Reading a nanobody interface on a bacterial HNH domain-containing protein, one change at a time

Target, an HNH domain-containing protein from Bacteria: MSKKKALRAAFREAVFSRAKHRCECCGVAGFDRQAGSGNGVPLDAHHIEDRHTFAHGGYVLENGIAVCDDCHLKAEAYHMNREPEPGFWPHELYAKIGSSHADALAADAEHAERPSTN
Starting nanobody: QVQLQESGGGLVQAGGSLRLSCAASGRDLIIGTMGWFRQAPGKEREFVAAIRLRNGETKYVDSVKGRFTISRDNSKNTVYLEMNSLKPEDTAVYYCGASYLLRLTNAREEDFDYWGQGTQVTVSS

A model of the two together, with the target as the first chain:
Amino acid sequence: MSKKKALRAAFREAVFSRAKHRCECCGVAGFDRQAGSGNGVPLDAHHIEDRHTFAHGGYVLENGIAVCDDCHLKAEAYHMNREPEPGFWPHELYAKIGSSHADALAADAEHAERPSTN
Amino acid sequence: QVQLQESGGGLVQAGGSLRLSCAASGRDLIIGTMGWFRQAPGKEREFVAAIRLRNGETKYVDSVKGRFTISRDNSKNTVYLEMNSLKPEDTAVYYCGASYLLRLTNAREEDFDYWGQGTQVTVSS
């Protein structure tokens, strides 16, 4: 598995684990869409700010939020036209997960320079 | 997958000090919060202290405020618990926990996703 593919997998696992496999916007219970099946609705790990704004790819827990399809569509409006409905602006989504854009940037920077645990 | 290894426990006289360490390891290590819980014989595991790894914000149970200090060294993926002015009622097994949560709300046992094996702290009178 490439380093980027492994990082993507770790990111999704962390986001869904934090979310207790529920949509972090509406609370509906679900499962990782990439698992193929599960209880509840399919969930995705949405990137709150565009990944291209991050120097090291932006696969960080601080920029990820678990969403069902309905909430995913609402969150995508920011990325598509900068006109999301109230509750789905990046600062509002960050608040739901206890994060901020600054936290996400700092976390992304650490991925490039993570020291060994030894 | 996250593994946690505590160290630094032992026997100390009342009024003494001890420093616990907890090193986190794992492939693509991603965690938001680390903390310490303790369990005395015949009692439930109770919250002691936690720290947000990103910004260093801390939370303590009231009984240890002013005596214990939690800190972090992100370069070593390690958190520390400096325990001063120890009392016999601090005697317990101290467990390190790690959480995917990015905030310090409630500090409940069920909010932590990974646990160490524990290190014994014994404070003699």

Residues are numbered sequentially along each chain as shown, not by an antibody scheme. The structures and binding effects below are all computed, and only experiments could confirm them.

The modelled site on the target mixes two characters. One part is greasy and built from small residues: Ala10, Ala14 and Leu61, with Ile97 nearby. The other is acidic: Glu62, Asp103 and Glu110. The binder's CDR1 places Ile30 on the greasy part. In CDR2, Arg52 and Arg54 pair with the acids. In CDR3, Tyr100 lies against Ala14, Ser17, Arg18 and Leu61, Leu102 covers Leu61, Glu62 and Ile97, and Arg103 reaches the backbone of Ala95 and Lys96. The starting design is the first current lead.

What happens if the binder's Arg103, in CDR3, becomes phenylalanine? In this Arg103Phe change, the old side chain hydrogen-bonds to the backbone of the target's Ala95 and Lys96 and rests on Gly98.

Prediction: the effect is negative, and the current lead stays. The model gives no reliable placement for Phe103, so there are no new contacts to read. A likely reason is that phenylalanine cannot make arginine's hydrogen bonds.

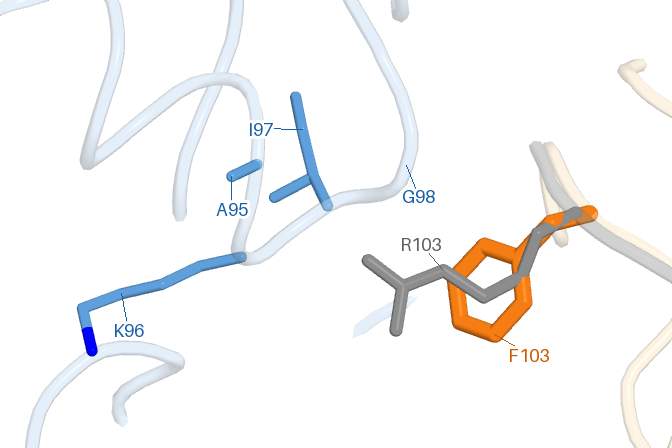
Arg103Phe near the target's Ala95, Lys96, Ile97 and Gly98, with the old side chain gray, the new one orange and target residues blue. Dashes in these pictures mark polar contacts in a single prediction; the discussion ignores those that don't recur across predictions.

Next, how much does the ring of Tyr100 matter? The change is Tyr100Val, also in CDR3, where the tyrosine packs against the target's Ala14, Ser17, Arg18 and Leu61.

Prediction: a large loss in binding, so the lead is unchanged. Val100 has no trustworthy modelled position. Valine is much smaller and not aromatic, so it probably cannot cover the same surface.

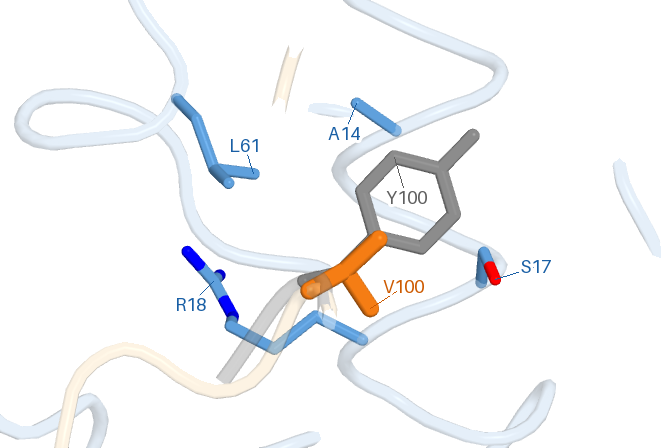
Tyr100Val beside the target's Ala14, Ser17, Arg18 and Leu61.

Would an aromatic ring serve at position 102? Leu102Phe replaces a CDR3 leucine that sits on the target's Leu61, Glu62 and Ile97.

Prediction: this design binds far more weakly than the current lead, which is kept. No dependable pose shows where Phe102 goes. Phenylalanine is as greasy as leucine but bulkier, so size may be the problem.

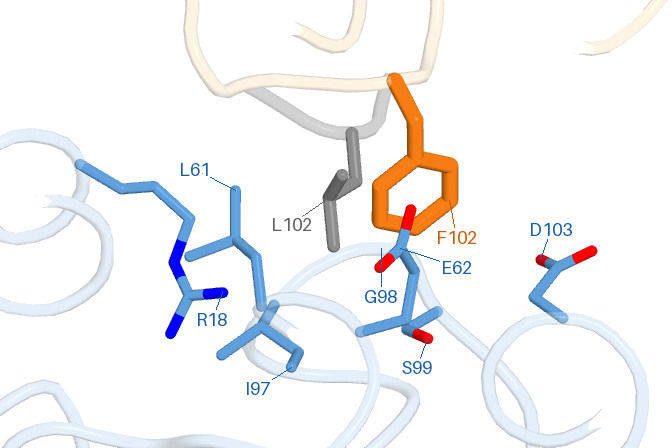
Leu102Phe with the target's Arg18, Leu61, Glu62, Ile97, Gly98, Ser99 and Asp103.

One position earlier, Leu101 makes only slight contact with the target's Arg18. Does Leu101Tyr, a larger side chain with a hydroxyl group, use that space better?

Prediction: the effect is strongly negative, and the lead does not change. The model is unsure of the new arrangement, and the old residue's slight contact does not explain so large a loss.

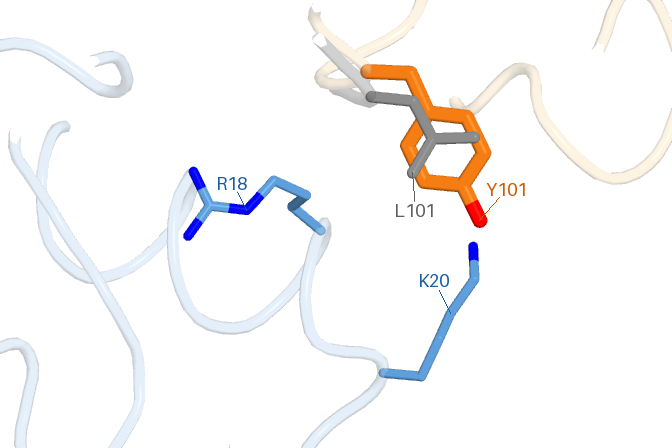
Leu101Tyr near the target's Arg18 and Lys20.

Back at Arg103, what if the side chain is removed altogether? Arg103Gly takes away the group that bonds to the backbone of the target's Ala95 and Lys96 and packs on Gly98.

Prediction: weaker binding, with the current lead retained. The new pose is too uncertain to interpret, but glycine has no side chain to replace those contacts, which probably accounts for the loss.

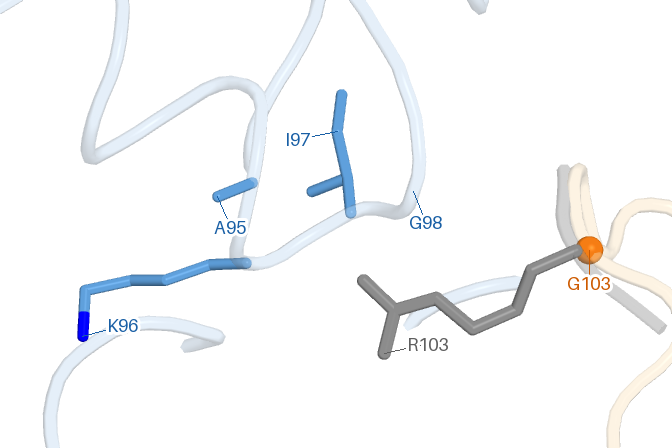
Arg103Gly at the target's Ala95, Lys96, Ile97 and Gly98.

Can a slightly smaller greasy residue do the work of Leu102? Leu102Val keeps the chemistry but shortens the side chain that rests on the target's Leu61, Glu62 and Ile97.

Prediction: a large loss, and the lead stands. Val102 cannot be placed with confidence. Valine may be too short to fill leucine's space.

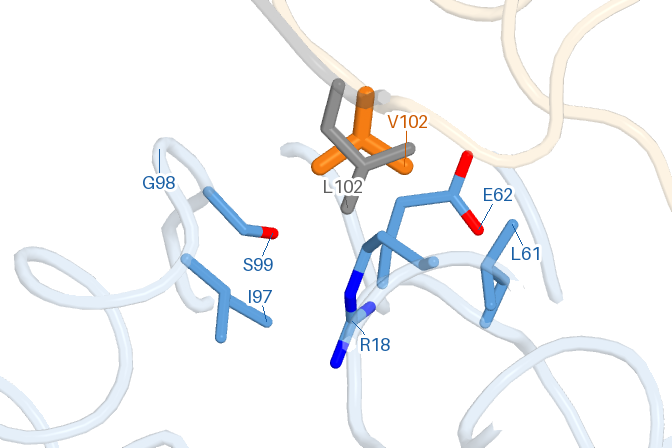
Leu102Val with the target's Arg18, Leu61, Glu62, Ile97, Gly98 and Ser99.

What does a polar side chain do at position 101? Leu101Gln swaps the leucine that only grazes the target's Arg18 for an amide of similar length.

Prediction: the effect is positive, and this design becomes the current lead. The side chain of Gln101 now hydrogen-bonds to the backbone of Arg18, a bond leucine could not make, which plausibly explains the gain.

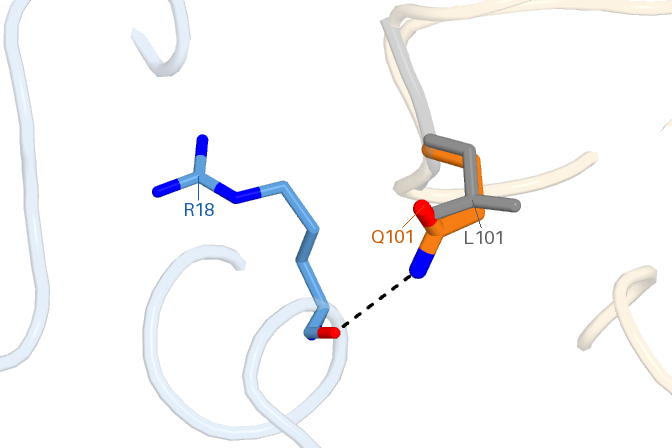
Leu101Gln next to the target's Arg18.

Could grease alone hold position 103? Arg103Ile removes the charge, and with it the hydrogen bonds to the backbone of the target's Ala95 and Lys96, but leaves a side chain that could still cover Gly98.

Prediction: this design is expected to bind more weakly, so the lead with Gln101 remains. Ile103 does still pack on Gly98. That contact seems not to make up for the missing hydrogen bonds.

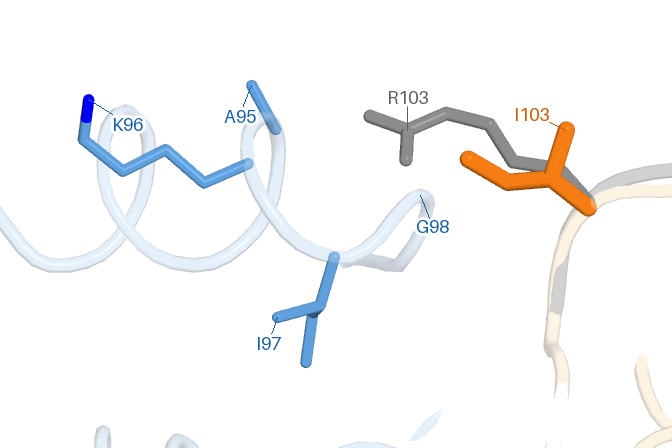
Arg103Ile by the target's Ala95, Lys96, Ile97 and Gly98.

Does a residue matter if it does not touch the target? Ala107Leu enlarges a CDR3 side chain that has no lasting contact there.

Prediction: a gain in binding, and this design takes over as the current lead. Leu107 also makes no lasting contact. Elsewhere in CDR3, the binder's Asp111 forms a salt bridge with the target's Lys20, which may contribute, though the contacts do not show how the change at 107 brings it about.

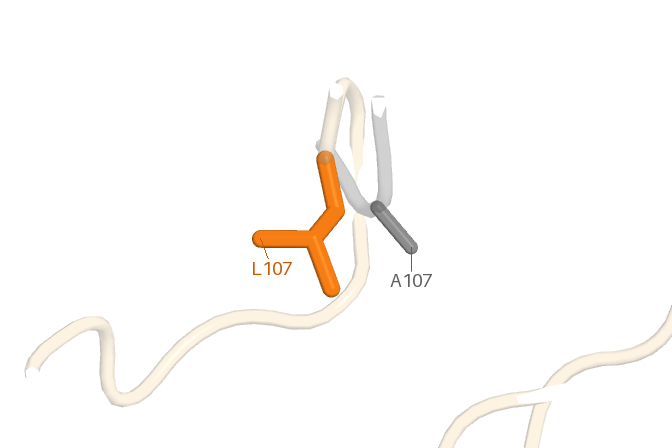
Ala107Leu in CDR3, with no target residue close enough to be drawn.

And a charge at the edge? Asp113Ala removes an acidic CDR3 side chain that lightly brushes the target's Ser17.

Prediction: essentially no effect, and the current lead is kept. Ala113 has no lasting contact with the target. So little was touched before that a neutral result is unsurprising.

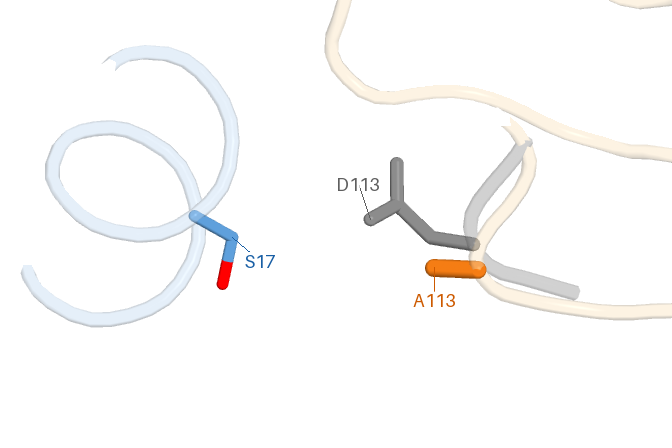
Asp113Ala near the target's Ser17.

In CDR1, is there room for something larger than Ile30? Ile30Phe replaces a side chain that packs on the target's Ala10, Phe11, Ala14 and Leu61.

Prediction: the effect is negative, and the lead holds. Phe30 keeps all four neighbors and adds Leu7, yet the binder's Asn74, in the framework, loses its hydrogen bond and packing with Glu110. The larger ring may gain local contact at a cost elsewhere.

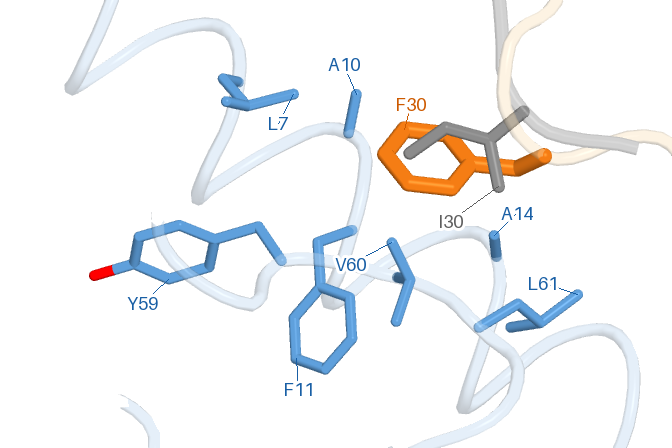
Ile30Phe among the target's Leu7, Ala10, Phe11, Ala14, Tyr59, Val60 and Leu61.

Now that position 101 holds glutamine, how does an aromatic ring compare? Gln101Phe gives up the side chain's hydrogen bond to the backbone of the target's Arg18.

Prediction: weaker binding than the current lead, which continues. Phe101 packs on Arg18 and Lys20, but it cannot form the lost hydrogen bond, and the added packing appears not to compensate.

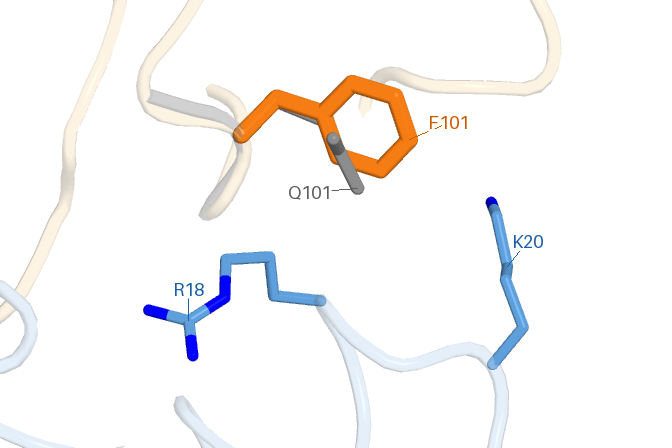
Gln101Phe with the target's Arg18 and Lys20.

What if CDR1 becomes greasier at position 28? Asp28Ile replaces an acidic residue that, in the current lead, packs on the target's Leu7.

Prediction: a large loss, so the lead does not move. Ile28 only skims Arg114 and Ser116. The binder's Gly26 gains a backbone-to-backbone hydrogen bond with Thr117, and Arg27 packs on Ala10 and pairs with Glu13, but Ile30 loses Leu61 and Asn74 loses its packing on Glu110. The new contacts probably do not repay those losses.

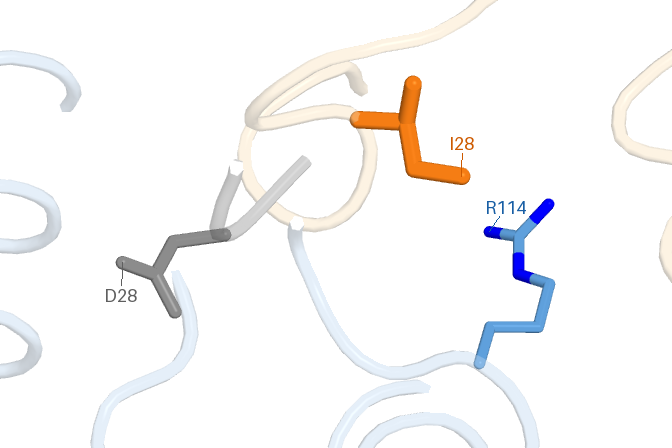
Asp28Ile near the target's Arg114, with the old binder laid onto the new pose.

What is the long, charged Arg54 worth? Arg54Ser shortens a CDR2 side chain that forms salt bridges with the target's Glu62 and Glu110 and also packs on Ala107.

Prediction: this design is expected to bind more tightly, and it becomes the current lead. Ser54 still packs on Glu62 and Ala107, while the neighboring Asn55 gains a hydrogen bond to Asp103. That bond may help, but the contacts alone do not explain why losing two salt bridges is favorable.

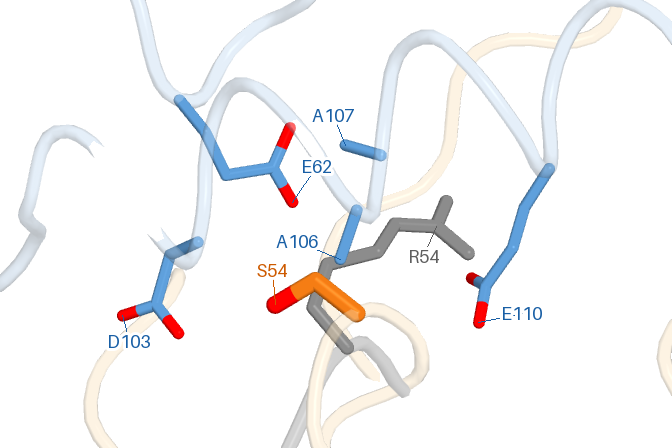
Arg54Ser with the target's Glu62, Asp103, Ala106, Ala107 and Glu110.

Is the other CDR2 arginine as replaceable? Arg52Phe removes a side chain that forms a salt bridge with the target's Asp103 and hydrogen-bonds to the backbone of Gly98.

Prediction: the effect is strongly negative, and the lead with Ser54 stays. Phe52 has no pose worth reading. An uncharged ring cannot pair with Asp103, which likely matters here.

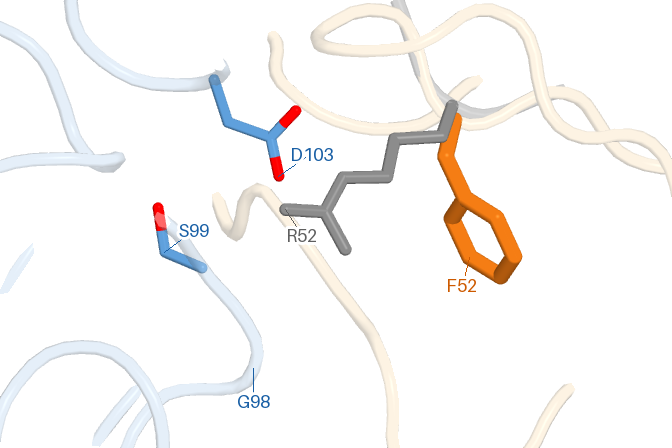
Arg52Phe near the target's Gly98, Ser99 and Asp103, with the variant laid onto the earlier design's pose.

Can a large side chain at the start of CDR1 find more of the target? Gly26Tyr replaces a glycine that just reaches the target's Pro115.

Prediction: a loss, with no change of lead. Tyr26 makes only faint contact with Ser116, Thr117 and Asn118, so its added bulk seems to earn little.

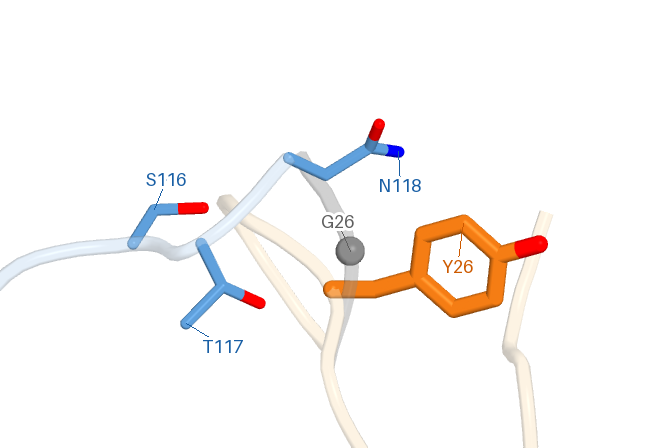
Gly26Tyr by the target's Ser116, Thr117 and Asn118.

What if the charge at position 103 is reversed? Arg103Glu replaces the arginine that hydrogen-bonds to the backbone of the target's Ala95 and Lys96 and packs on Gly98.

Prediction: far weaker binding, and the current lead is kept. The binder adopts a different pose, in which Glu103 hydrogen-bonds to His46 and His72 but lies against Glu76. Two negative charges so close together probably repel.

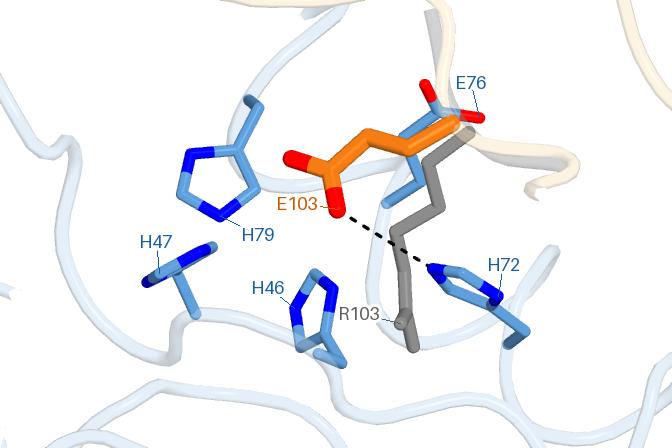
Arg103Glu with the target's His46, His47, His72, Glu76 and His79, the old binder laid onto the new pose.

Finally, does the exact shape of a greasy side chain matter at position 30? Ile30Leu keeps the size but moves the branch of a residue that packs on the target's Ala10, Phe11, Ala14 and Leu61.

Prediction: this design binds more weakly, so the lead is not replaced. Leu30 keeps Ala10, Phe11 and Ala14 but exchanges Leu61 for His111, and the binder's Ser54 loses its packing on Glu62. Isoleucine's shape may simply suit this spot better.

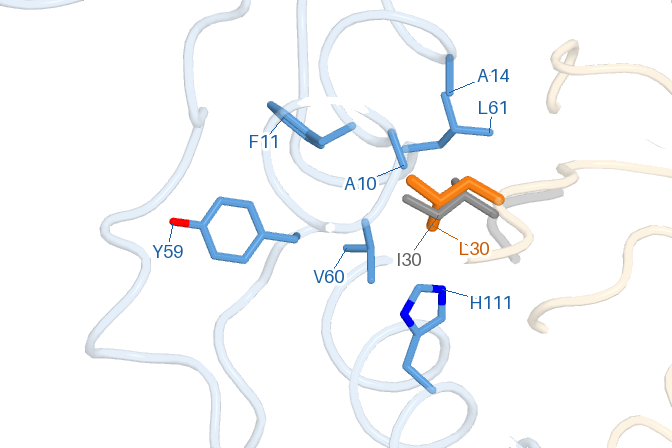
Ile30Leu among the target's Ala10, Phe11, Ala14, Tyr59, Val60, Leu61 and His111.

The overall best is therefore the design carrying Leu101Gln, Ala107Leu and Arg54Ser, predicted to bind far more tightly than the starting nanobody.

Final design: QVQLQESGGGLVQAGGSLRLSCAASGRDLIIGTMGWFRQAPGKEREFVAAIRLSNGETKYVDSVKGRFTISRDNSKNTVYLEMNSLKPEDTAVYYCGASYQLRLTNLREEDFDYWGQGTQVTVSS

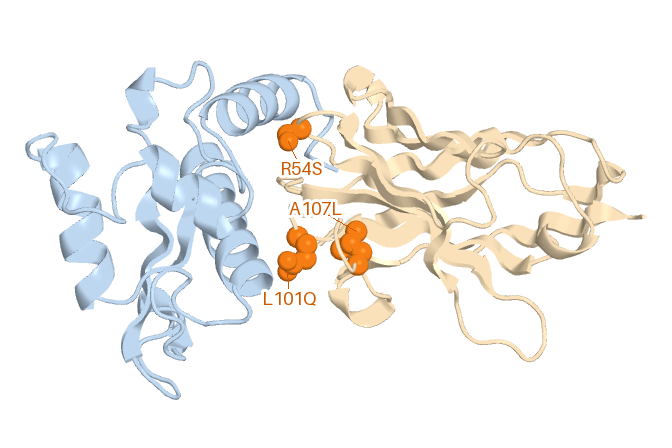
The whole final complex, target pale blue and binder pale orange, with the side chains that differ from the start as orange spheres.

What does this target want from a binder? The predictions favor a CDR3 that carries much of the interface. Position 103 wants arginine, whose side chain reaches the backbone of Ala95 and Lys96; greasy, missing and acidic replacements all lose. Position 102 wants leucine, since both a larger and a smaller greasy residue do much worse. Position 100 favors tyrosine over valine, the only alternative tried. Position 101 favors glutamine, which bonds to the backbone of Arg18, over leucine and over aromatic rings.

In CDR1, isoleucine at 30 suits the greasy patch better than phenylalanine or leucine. Asp28 is better kept than made greasy, and Gly26 better left small than made into tyrosine. In CDR2, Arg52 should keep its charge to face Asp103, whereas serine at 54 is preferred to arginine. Acidic surface on the target thus does not mean that every nearby arginine helps.

Two lessons need more caution. Leucine at 107 is favored without touching the target, and the Asp111 salt bridge that appeared with it is absent from the final interface, so its benefit remains unexplained. Asp113 seems free to change, at least to alanine. Above all, the predictions advise against trading a specific hydrogen bond for general greasy contact, and against judging a change only by the contacts it adds locally.